# Antibody Fv variants against a Hexacorallia BEN domain-containing protein

Target: MVENINLIQDVTTRSKKPTLYATALMLYLFSDEEMRESCVEPKENGKKKALDQSKINLIKKCIRIKFSEKVLEKRWSEIRSSMNQRCLDKLKIFRKNLPTDTSRD

Starting Fv, numbered sequentially along VH and along VL: VH: QVQLQQPGAELVKPGASVRLSCKASGYTFTVYYMYWVRQRPGQGLQSIGGILPSDGKTNFNERFKTKATLTVDKSSSIAYLQLNSLTSEDSAVYYCTRGGPGNPTSGLHYWGQGTLVTVSA VL: DIQMTQTTSSLSASLGDRVTISCRASQDVDVRLNWYQQKPDGTVKLLIYYTDLLASGVSSRFSGSGSGTDYSLTIKNLEQEDIATYFCQQSRSLPLTFGGGTKLEIK

A model of the two together, with the target as the first chain:
Amino acid sequence: MVENINLIQDVTTRSKKPTLYATALMLYLFSDEEMRESCVEPKENGKKKALDQSKINLIKKCIRIKFSEKVLEKRWSEIRSSMNQRCLDKLKIFRKNLPTDTSRD
Amino acid sequence: QVQLQQPGAELVKPGASVRLSCKASGYTFTVYYMYWVRQRPGQGLQSIGGILPSDGKTNFNERFKTKATLTVDKSSSIAYLQLNSLTSEDSAVYYCTRGGPGNPTSGLHYWGQGTLVTVSA
Amino acid sequence: DIQMTQTTSSLSASLGDRVTISCRASQDVDVRLNWYQQKPDGTVKLLIYYTDLLASGVSSRFSGSGSGTDYSLTIKNLEQEDIATYFCQQSRSLPLTFGGGTKLEIK
């Protein structure tokens, strides 16, 4: 289990934007493979996996400490959307990097 | 504060093995990958491999797969790099460095001071 | 393996100058590009992670930029303490790999 104090010390931000802090924490906590296969909170009928919710809860806790509970509550939808977009961006990059002769296998 | 303490130097004979230590403090040792990085004199940095102490899972740069063994002592928070069949080409500084929590592909946020290994001919 | 190339192996500049150190990856590393400073005594520290995020305690004179395969580290208002070798490193995929380093000297 990762301690919140270590995360706050390891991943810093000079931005006043909690969305940028959340996406920096994502890069620290998740591999590209995990991100491109997942989303933060999949819909009940969605085909995407959920990211590890214990790590998502650590991100929420870091935002609460660094900004405030009110910021987390008010802006979570925006933050979640930014995190989901980062997952989609990882999938897009993965698709661009596929070998050009993948038809052989 | 995160600290990674390494002995400053080791003098070893060709053909021998050596086990380098890295004592970690200031964080939860078991949940973060520990990496080892080699630097030969006048050369750049080469990743050797990493280990997650909680389950002992390792990854290796292929160049070091038979040269190096990574282990940990969870109770004392020490990571070990064992180097086998030493030659003069293994004379280098060896750093331990801590990666991200449970993420093998993260940045290397904290570094030990390095151990200079000299293999005497 | 992703190969990291720093074509400039050494660089000489004056105090107060602005310098840019380049790094190219053999594949898209998707912002997982980090920069390290190695002082002459061998001490290594993280400067920049994930392309442009400044590590804790690092001067804002350092900045990073880039995308895809091309990345750079910029140091402005060079100071004596900036004498060091600078390494880029990708953390997109295993094995983690470093560029060859750029040695900065100040005259």

All structures and binding outcomes here were computed, and none was measured in an experiment.

## CDR-L1 and the surface around target Y28

With VL D28E, the variant scored above the starting design and became the baseline. In CDR-L1, aspartate had only grazed target I93 and N97, whereas glutamate rested against I93, probably because of its extra methylene. Farther away, VH T28 gained a hydrogen bond to the backbone of target N4 and VH P101 met target I5, so the benefit may not have been purely local.

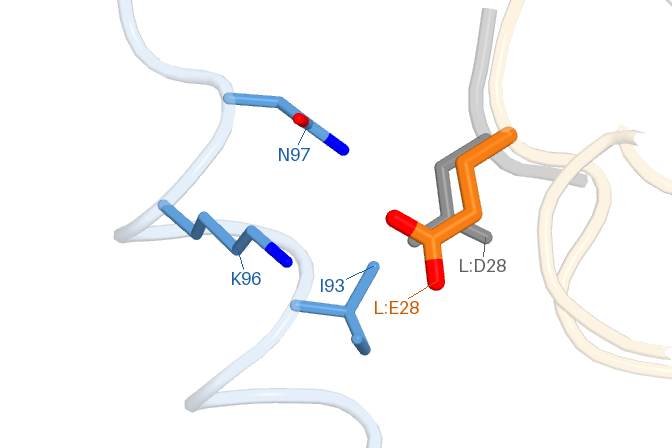
VL D28E beside target I93, K96 and N97, with the old side chain in gray, the new one in orange and target residues in blue. Dashes in these pictures mark polar contacts in a single prediction; only those that persist from model to model count as bonds in the text.

VH S106V, in CDR-H3, gave a poorer predicted binder than the baseline. Both serine and valine lay against target Y28, so the added hydrophobic bulk found no new partner. VL R92 also came close to the like-charged target R36, though the contacts gave no clear cause for the decline.

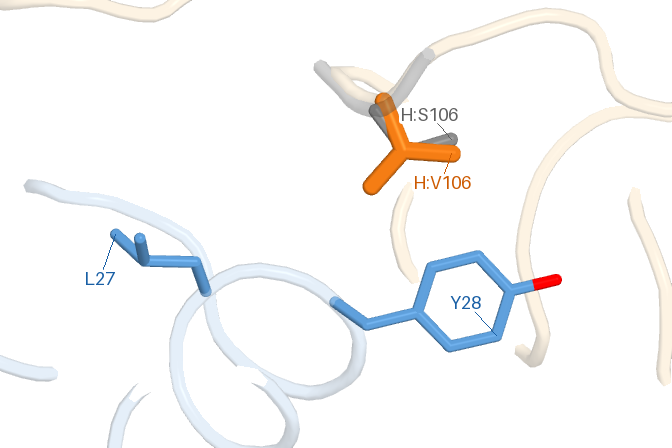
VH S106V with target L27 and Y28.

The variant combining VH Y32F, VH R98H and VL R92I scored far below the baseline, and no reliable complex was predicted. VH R98 had formed a salt bridge with target D10 and a hydrogen bond to target Y28, while VL R92 had paired with target D32. Shorter, largely uncharged side chains would replace those salt bridges poorly. VH Y32 had been a marginal contact, but the three effects could not be separated.

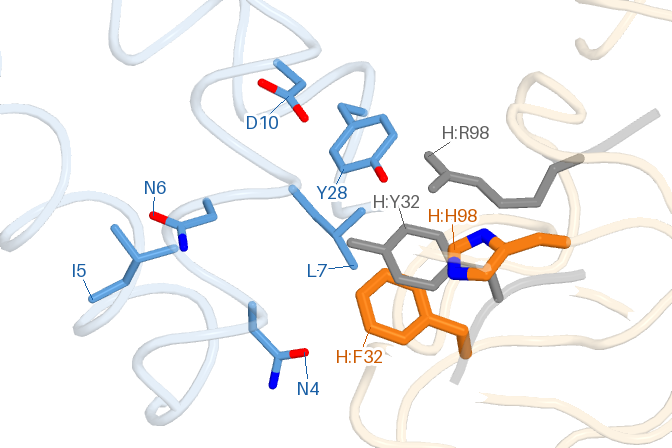
VH Y32F and R98H near target N4, I5, N6, L7, D10 and Y28.

## CDR-L2 and its partners in the other loops

VL Y50R was expected to hurt binding severely, leaving the Fv without a dependable placement. This CDR-L2 tyrosine had leaned on target L27 and Y28 and hydrogen-bonded to their backbone. Arginine can donate hydrogen bonds too, but a flexible, charged side chain probably could not reproduce the fit of the ring and its hydroxyl.

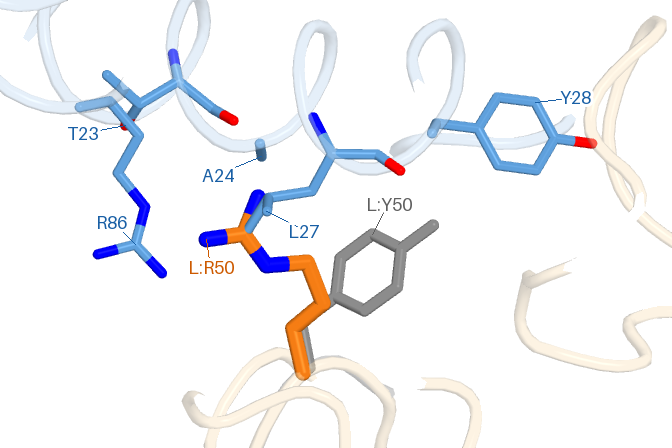
VL Y50R laid onto the baseline pose, with target T23, A24, L27, Y28 and R86.

Together, VH G26D, VH Y110M and VL L54F scored below the baseline. VH Y110 had lain against target D10, with hydrogen bonds to it and to the backbone of target Q9. Methionine kept no lasting contact, and VH R98 also lost its bond to target Y28. These losses were a plausible cause, since VH position 26 stayed peripheral and VL F54 retained leucine's contacts with target T12 and R14.

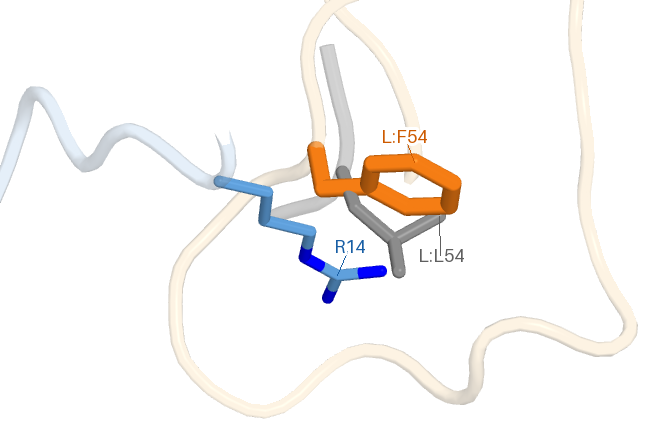
VL L54F next to target R14.

A variant carrying VH Y32R, VL Y50W and VL A55P was a much poorer predicted binder, with no trustworthy binding mode. Tryptophan kept VL position 50 aromatic but was larger and lacked the hydroxyl, again suggesting a specific need for tyrosine. The other two sites had only brushed the target, although a new charge or a backbone-restricting proline could also have been disruptive.

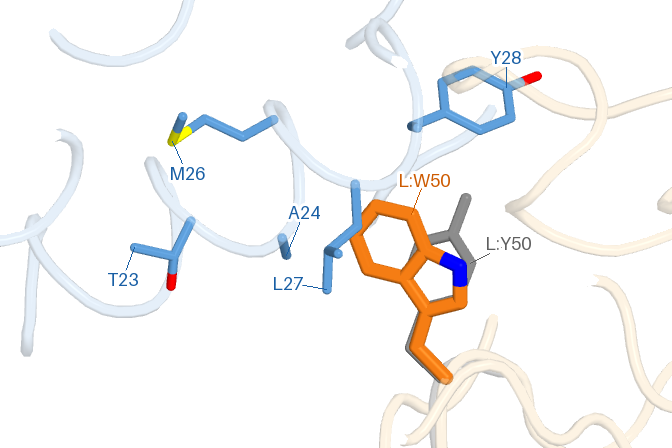
VL Y50W laid onto the baseline pose, with target T23, A24, M26, L27 and Y28.

## CDR-H3 and the light-chain loops

VH N103P scored far below the baseline. The CDR-H3 asparagine had hydrogen-bonded to the backbone of target L27, Y28 and F30 while nestling against L29 and F30. Proline, which has no hydrogen-bond donor, merely skimmed target S31, and the Fv shifted on the target. The asparagine's polar network therefore appeared to help hold the loop in register.

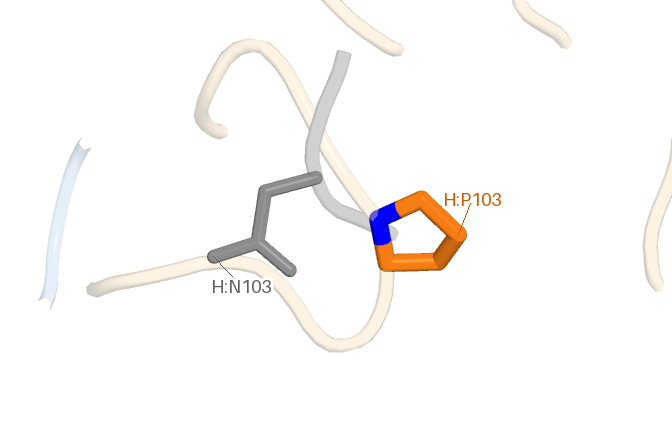
VH N103P with the baseline binder laid onto the new pose and no target residue close enough to draw.

The combination of VL E28D, T51I and D52Y was expected to hurt greatly, and its complex could not be modelled with confidence. Reverting to aspartate undid the change that had improved contact with target I93, but the starting design had formed a defined interface with that residue. Suspicion thus fell on the two CDR-L2 replacements. Neither site had made persistent target contact, so any harm was probably indirect, perhaps through the loop carrying VL Y50.

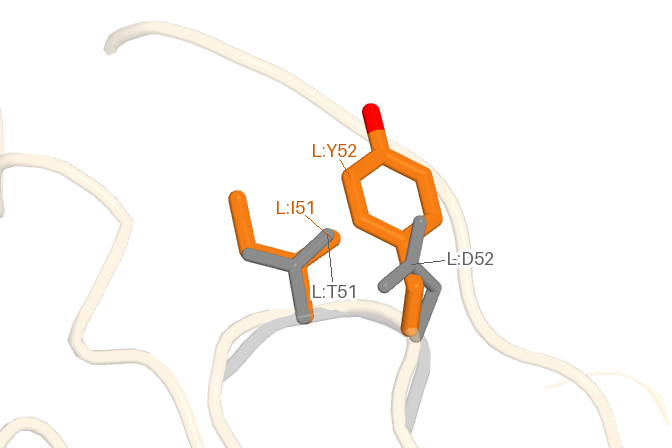
VL T51I and D52Y laid onto the baseline pose, with no target residue close enough to draw.

With VH S106D, VH Y110Q and VL L54I, the variant fell far below the baseline in score and had no credible docked structure. Aspartate put a charge at a site that had rested on target Y28, and glutamine removed the tyrosine that had engaged target Q9 and D10. Isoleucine changed the branching of a side chain lying against target R14. Any of these could have contributed.

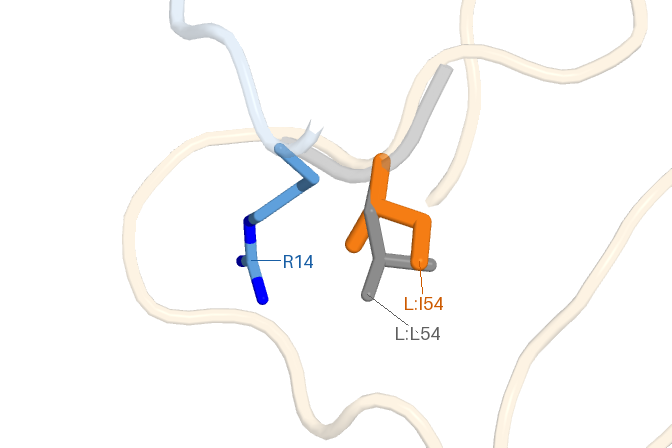
VL L54I laid onto the baseline pose beside target R14.

On its own, VH N103L made a far poorer predicted binder whose position on the target was unresolved. Leucine is close to asparagine in size and shape but has no amide to bond with the backbone of target L27, Y28 and F30. Taken with the proline result, this suggested that hydrogen bonding mattered more here than filling space.

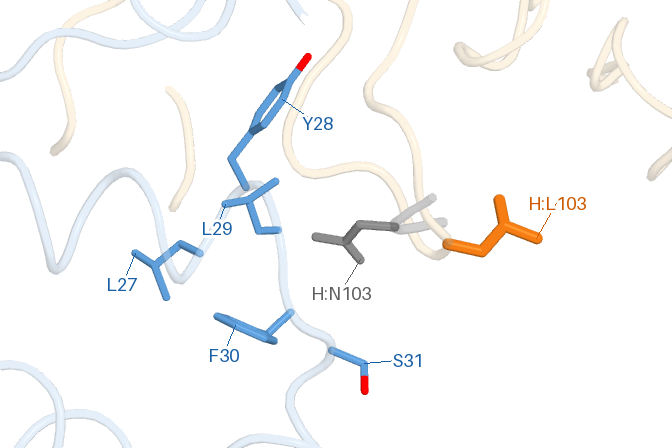
VH N103L near target L27, Y28, L29, F30 and S31.

VH N103Y, VH H109D and VL D30S jointly scored far below the baseline, with no convincing complex. Tyrosine put a bulky ring in place of the asparagine's amide. VH H109 had touched target Y28 and bonded to the backbone of target D10, where an aspartate might be repelled by the nearby acid. Serine could not keep the salt bridge from VL D30 to target K90. The share of each was unknown.

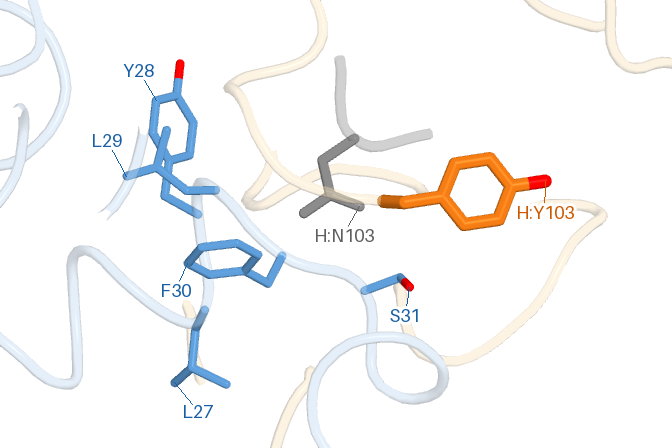
VH N103Y laid onto the baseline pose, with target L27, Y28, L29, F30 and S31.

## Charged contacts and the heavy-chain loops

Replacements VH R98S, VL R32H and VL L53A were together expected to hurt badly, and the prediction did not settle on a binding mode. VL R32 had formed a salt bridge with target D32 and hydrogen bonds to the backbone of target L27 and F30, a span that histidine was unlikely to cover. The variant also gave up the arginine facing target D10 and shortened the leucine resting on target A24.

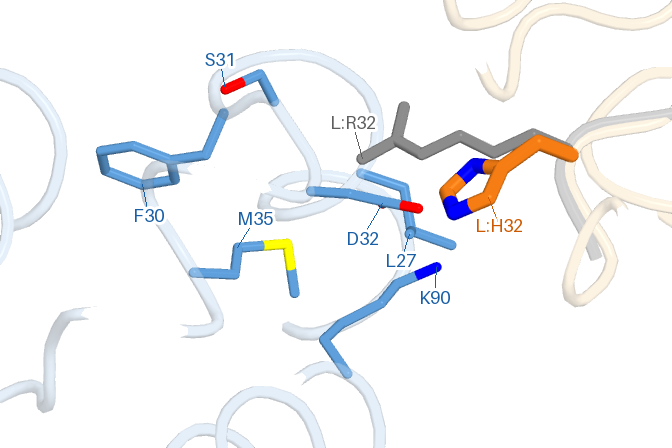
VL R32H laid onto the baseline pose, with target L27, F30, S31, D32, M35 and K90.

The VH V31I variant scored below the baseline. In CDR-H1, valine had sat against target M1 and I5, whereas isoleucine met target E3. The contacts of VH T28 with target N4 and VH P101 with target I5 disappeared too. The extra carbon seemed to rearrange the fit to the target's N terminus without improving it.

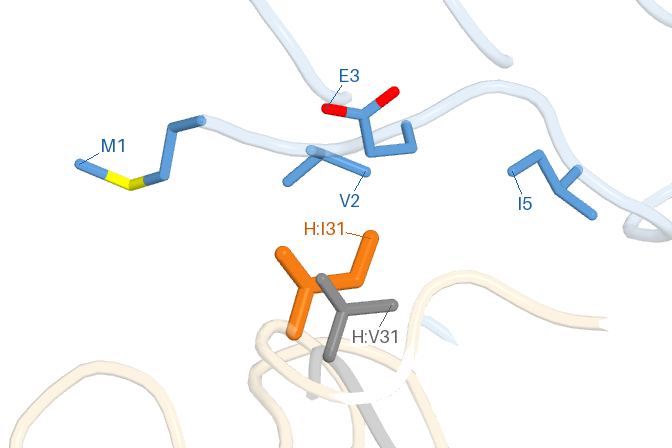
VH V31I beside target M1, V2, E3 and I5.

VH R98I alone produced a much poorer predicted binder, and no reliable placement emerged. Isoleucine could supply neither the salt bridge to target D10 nor the hydrogen bond to target Y28. Earlier replacements here had come in combinations, so this was the clearest evidence that the site favored arginine's reach and charge.

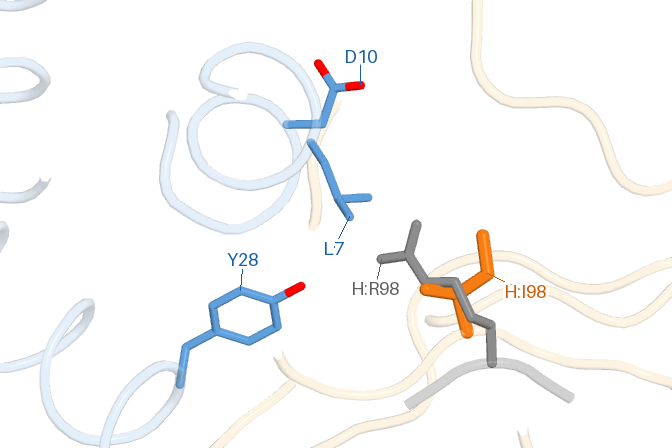
VH R98I with target L7, D10 and Y28.

For VH G100L, the score lay far below the baseline and the complex was uncertain. Glycine had made only glancing contact with target Y28, which did not explain so large an effect. Leucine may have crowded the interface, or CDR-H3 may have needed a backbone conformation that favors glycine.

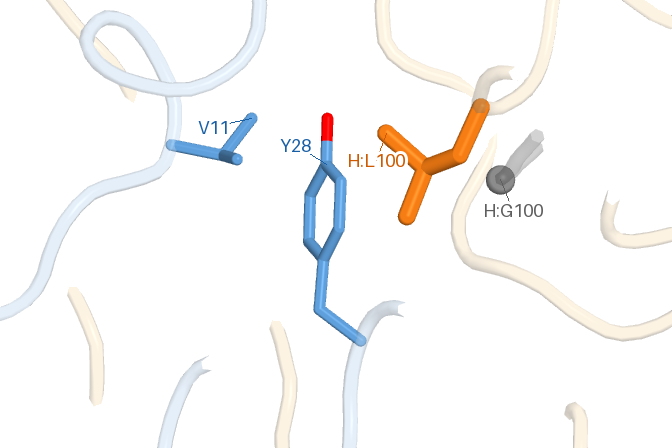
VH G100L near target V11 and Y28.

## The interface rim and the Y28 contact

The variant with VH G26L, VH S54G and VL L53V was a better predicted binder and became the baseline. VH L26 had no regular target partner, and VH G54 gave up serine's contact with target M1. VL V53 left target A24 and only grazed T12. The VH contacts with target N4 and I5 were also lost, suggesting that they were dispensable. The contacts did not explain the gain, and no single replacement could be credited.

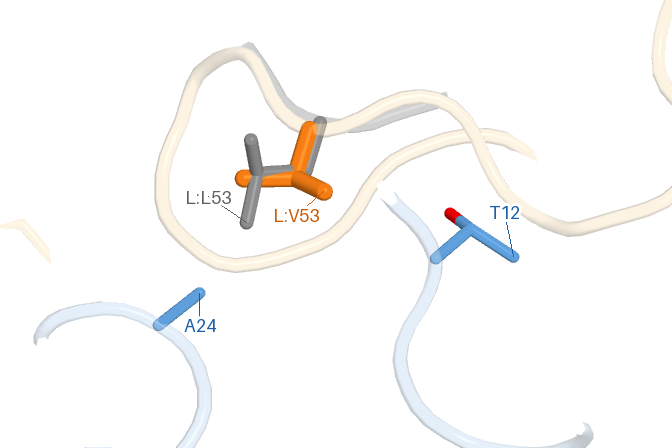
VL L53V with target T12 and A24.

Adding VH V31L, VH S106V and VL D30E gave a variant that scored far below this baseline. Glutamate kept the backbone hydrogen bond to target K90 but lost the salt bridge, while remaining near the like-charged target D32. VH L31 scarcely reached target E3, and VH V106 stayed against target Y28. Elsewhere, VL Y49 lost its packing against target V11. The longer acid may have fitted less well, but its effect was not isolated.

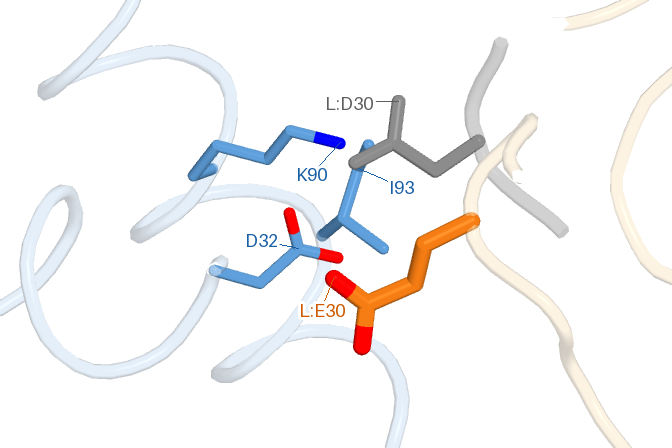
VL D30E near target D32, K90 and I93.

VH S106V by itself was expected to hurt substantially on this baseline, more than on the earlier one. Valine again kept the contact with target Y28, so the contacts offered no explanation, although its branched side chain may have strained CDR-H3. This replacement could have accounted for much of the preceding variant's decline.

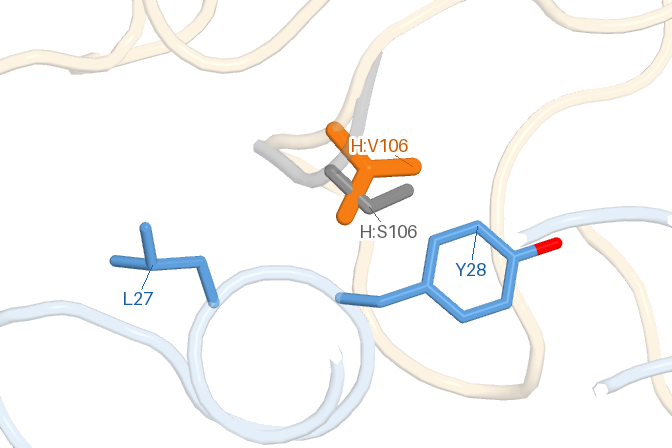
VH S106V beside target L27 and Y28.

## What the predictions favored across the interface

The best design carried VH G26L, VH S54G, VL D28E and VL L53V. It scored far above the starting design, with a moderately confident predicted interface.

Final sequence: VH: QVQLQQPGAELVKPGASVRLSCKASLYTFTVYYMYWVRQRPGQGLQSIGGILPGDGKTNFNERFKTKATLTVDKSSSIAYLQLNSLTSEDSAVYYCTRGGPGNPTSGLHYWGQGTLVTVSA VL: DIQMTQTTSSLSASLGDRVTISCRASQEVDVRLNWYQQKPDGTVKLLIYYTDVLASGVSSRFSGSGSGTDYSLTIKNLEQEDIATYFCQQSRSLPLTFGGGTKLEIK

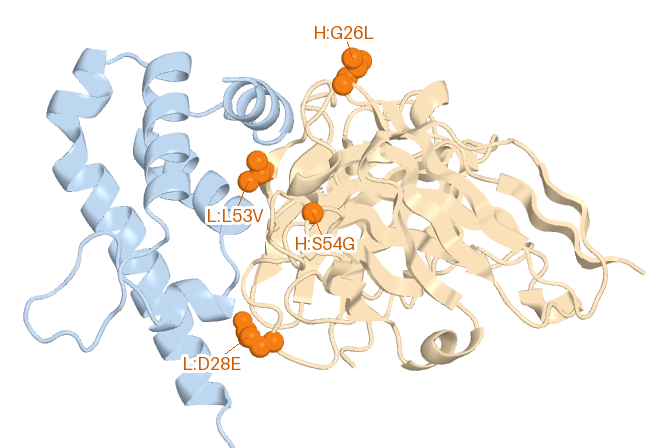
The whole final complex, with the target in pale blue, the binder in pale orange and side chains that differ from the start as orange spheres.

The predictions favored a binder gathered around target Y28 and the neighboring backbone from L27 to F30. Single replacements gave the firmest support to the amide of VH N103, the ring and hydroxyl of VL Y50, and the long, positive VH R98 facing target D10. Small residues were preferred at VH G100 and S106, and glutamate at VL position 28 against target I93.

Evidence from combined replacements also favored keeping VH H109 and Y110 near target D10, VL R32 and R92 opposite target D32, and VL D30 opposite target K90. CDR-L2 and the adjoining framework held target T12 and R14 largely through hydrogen bonds involving backbone atoms. Gains in predicted binding came from the rim, while the changes to avoid were removing central polar groups, neutralizing salt bridges and adding bulk within CDR-H3.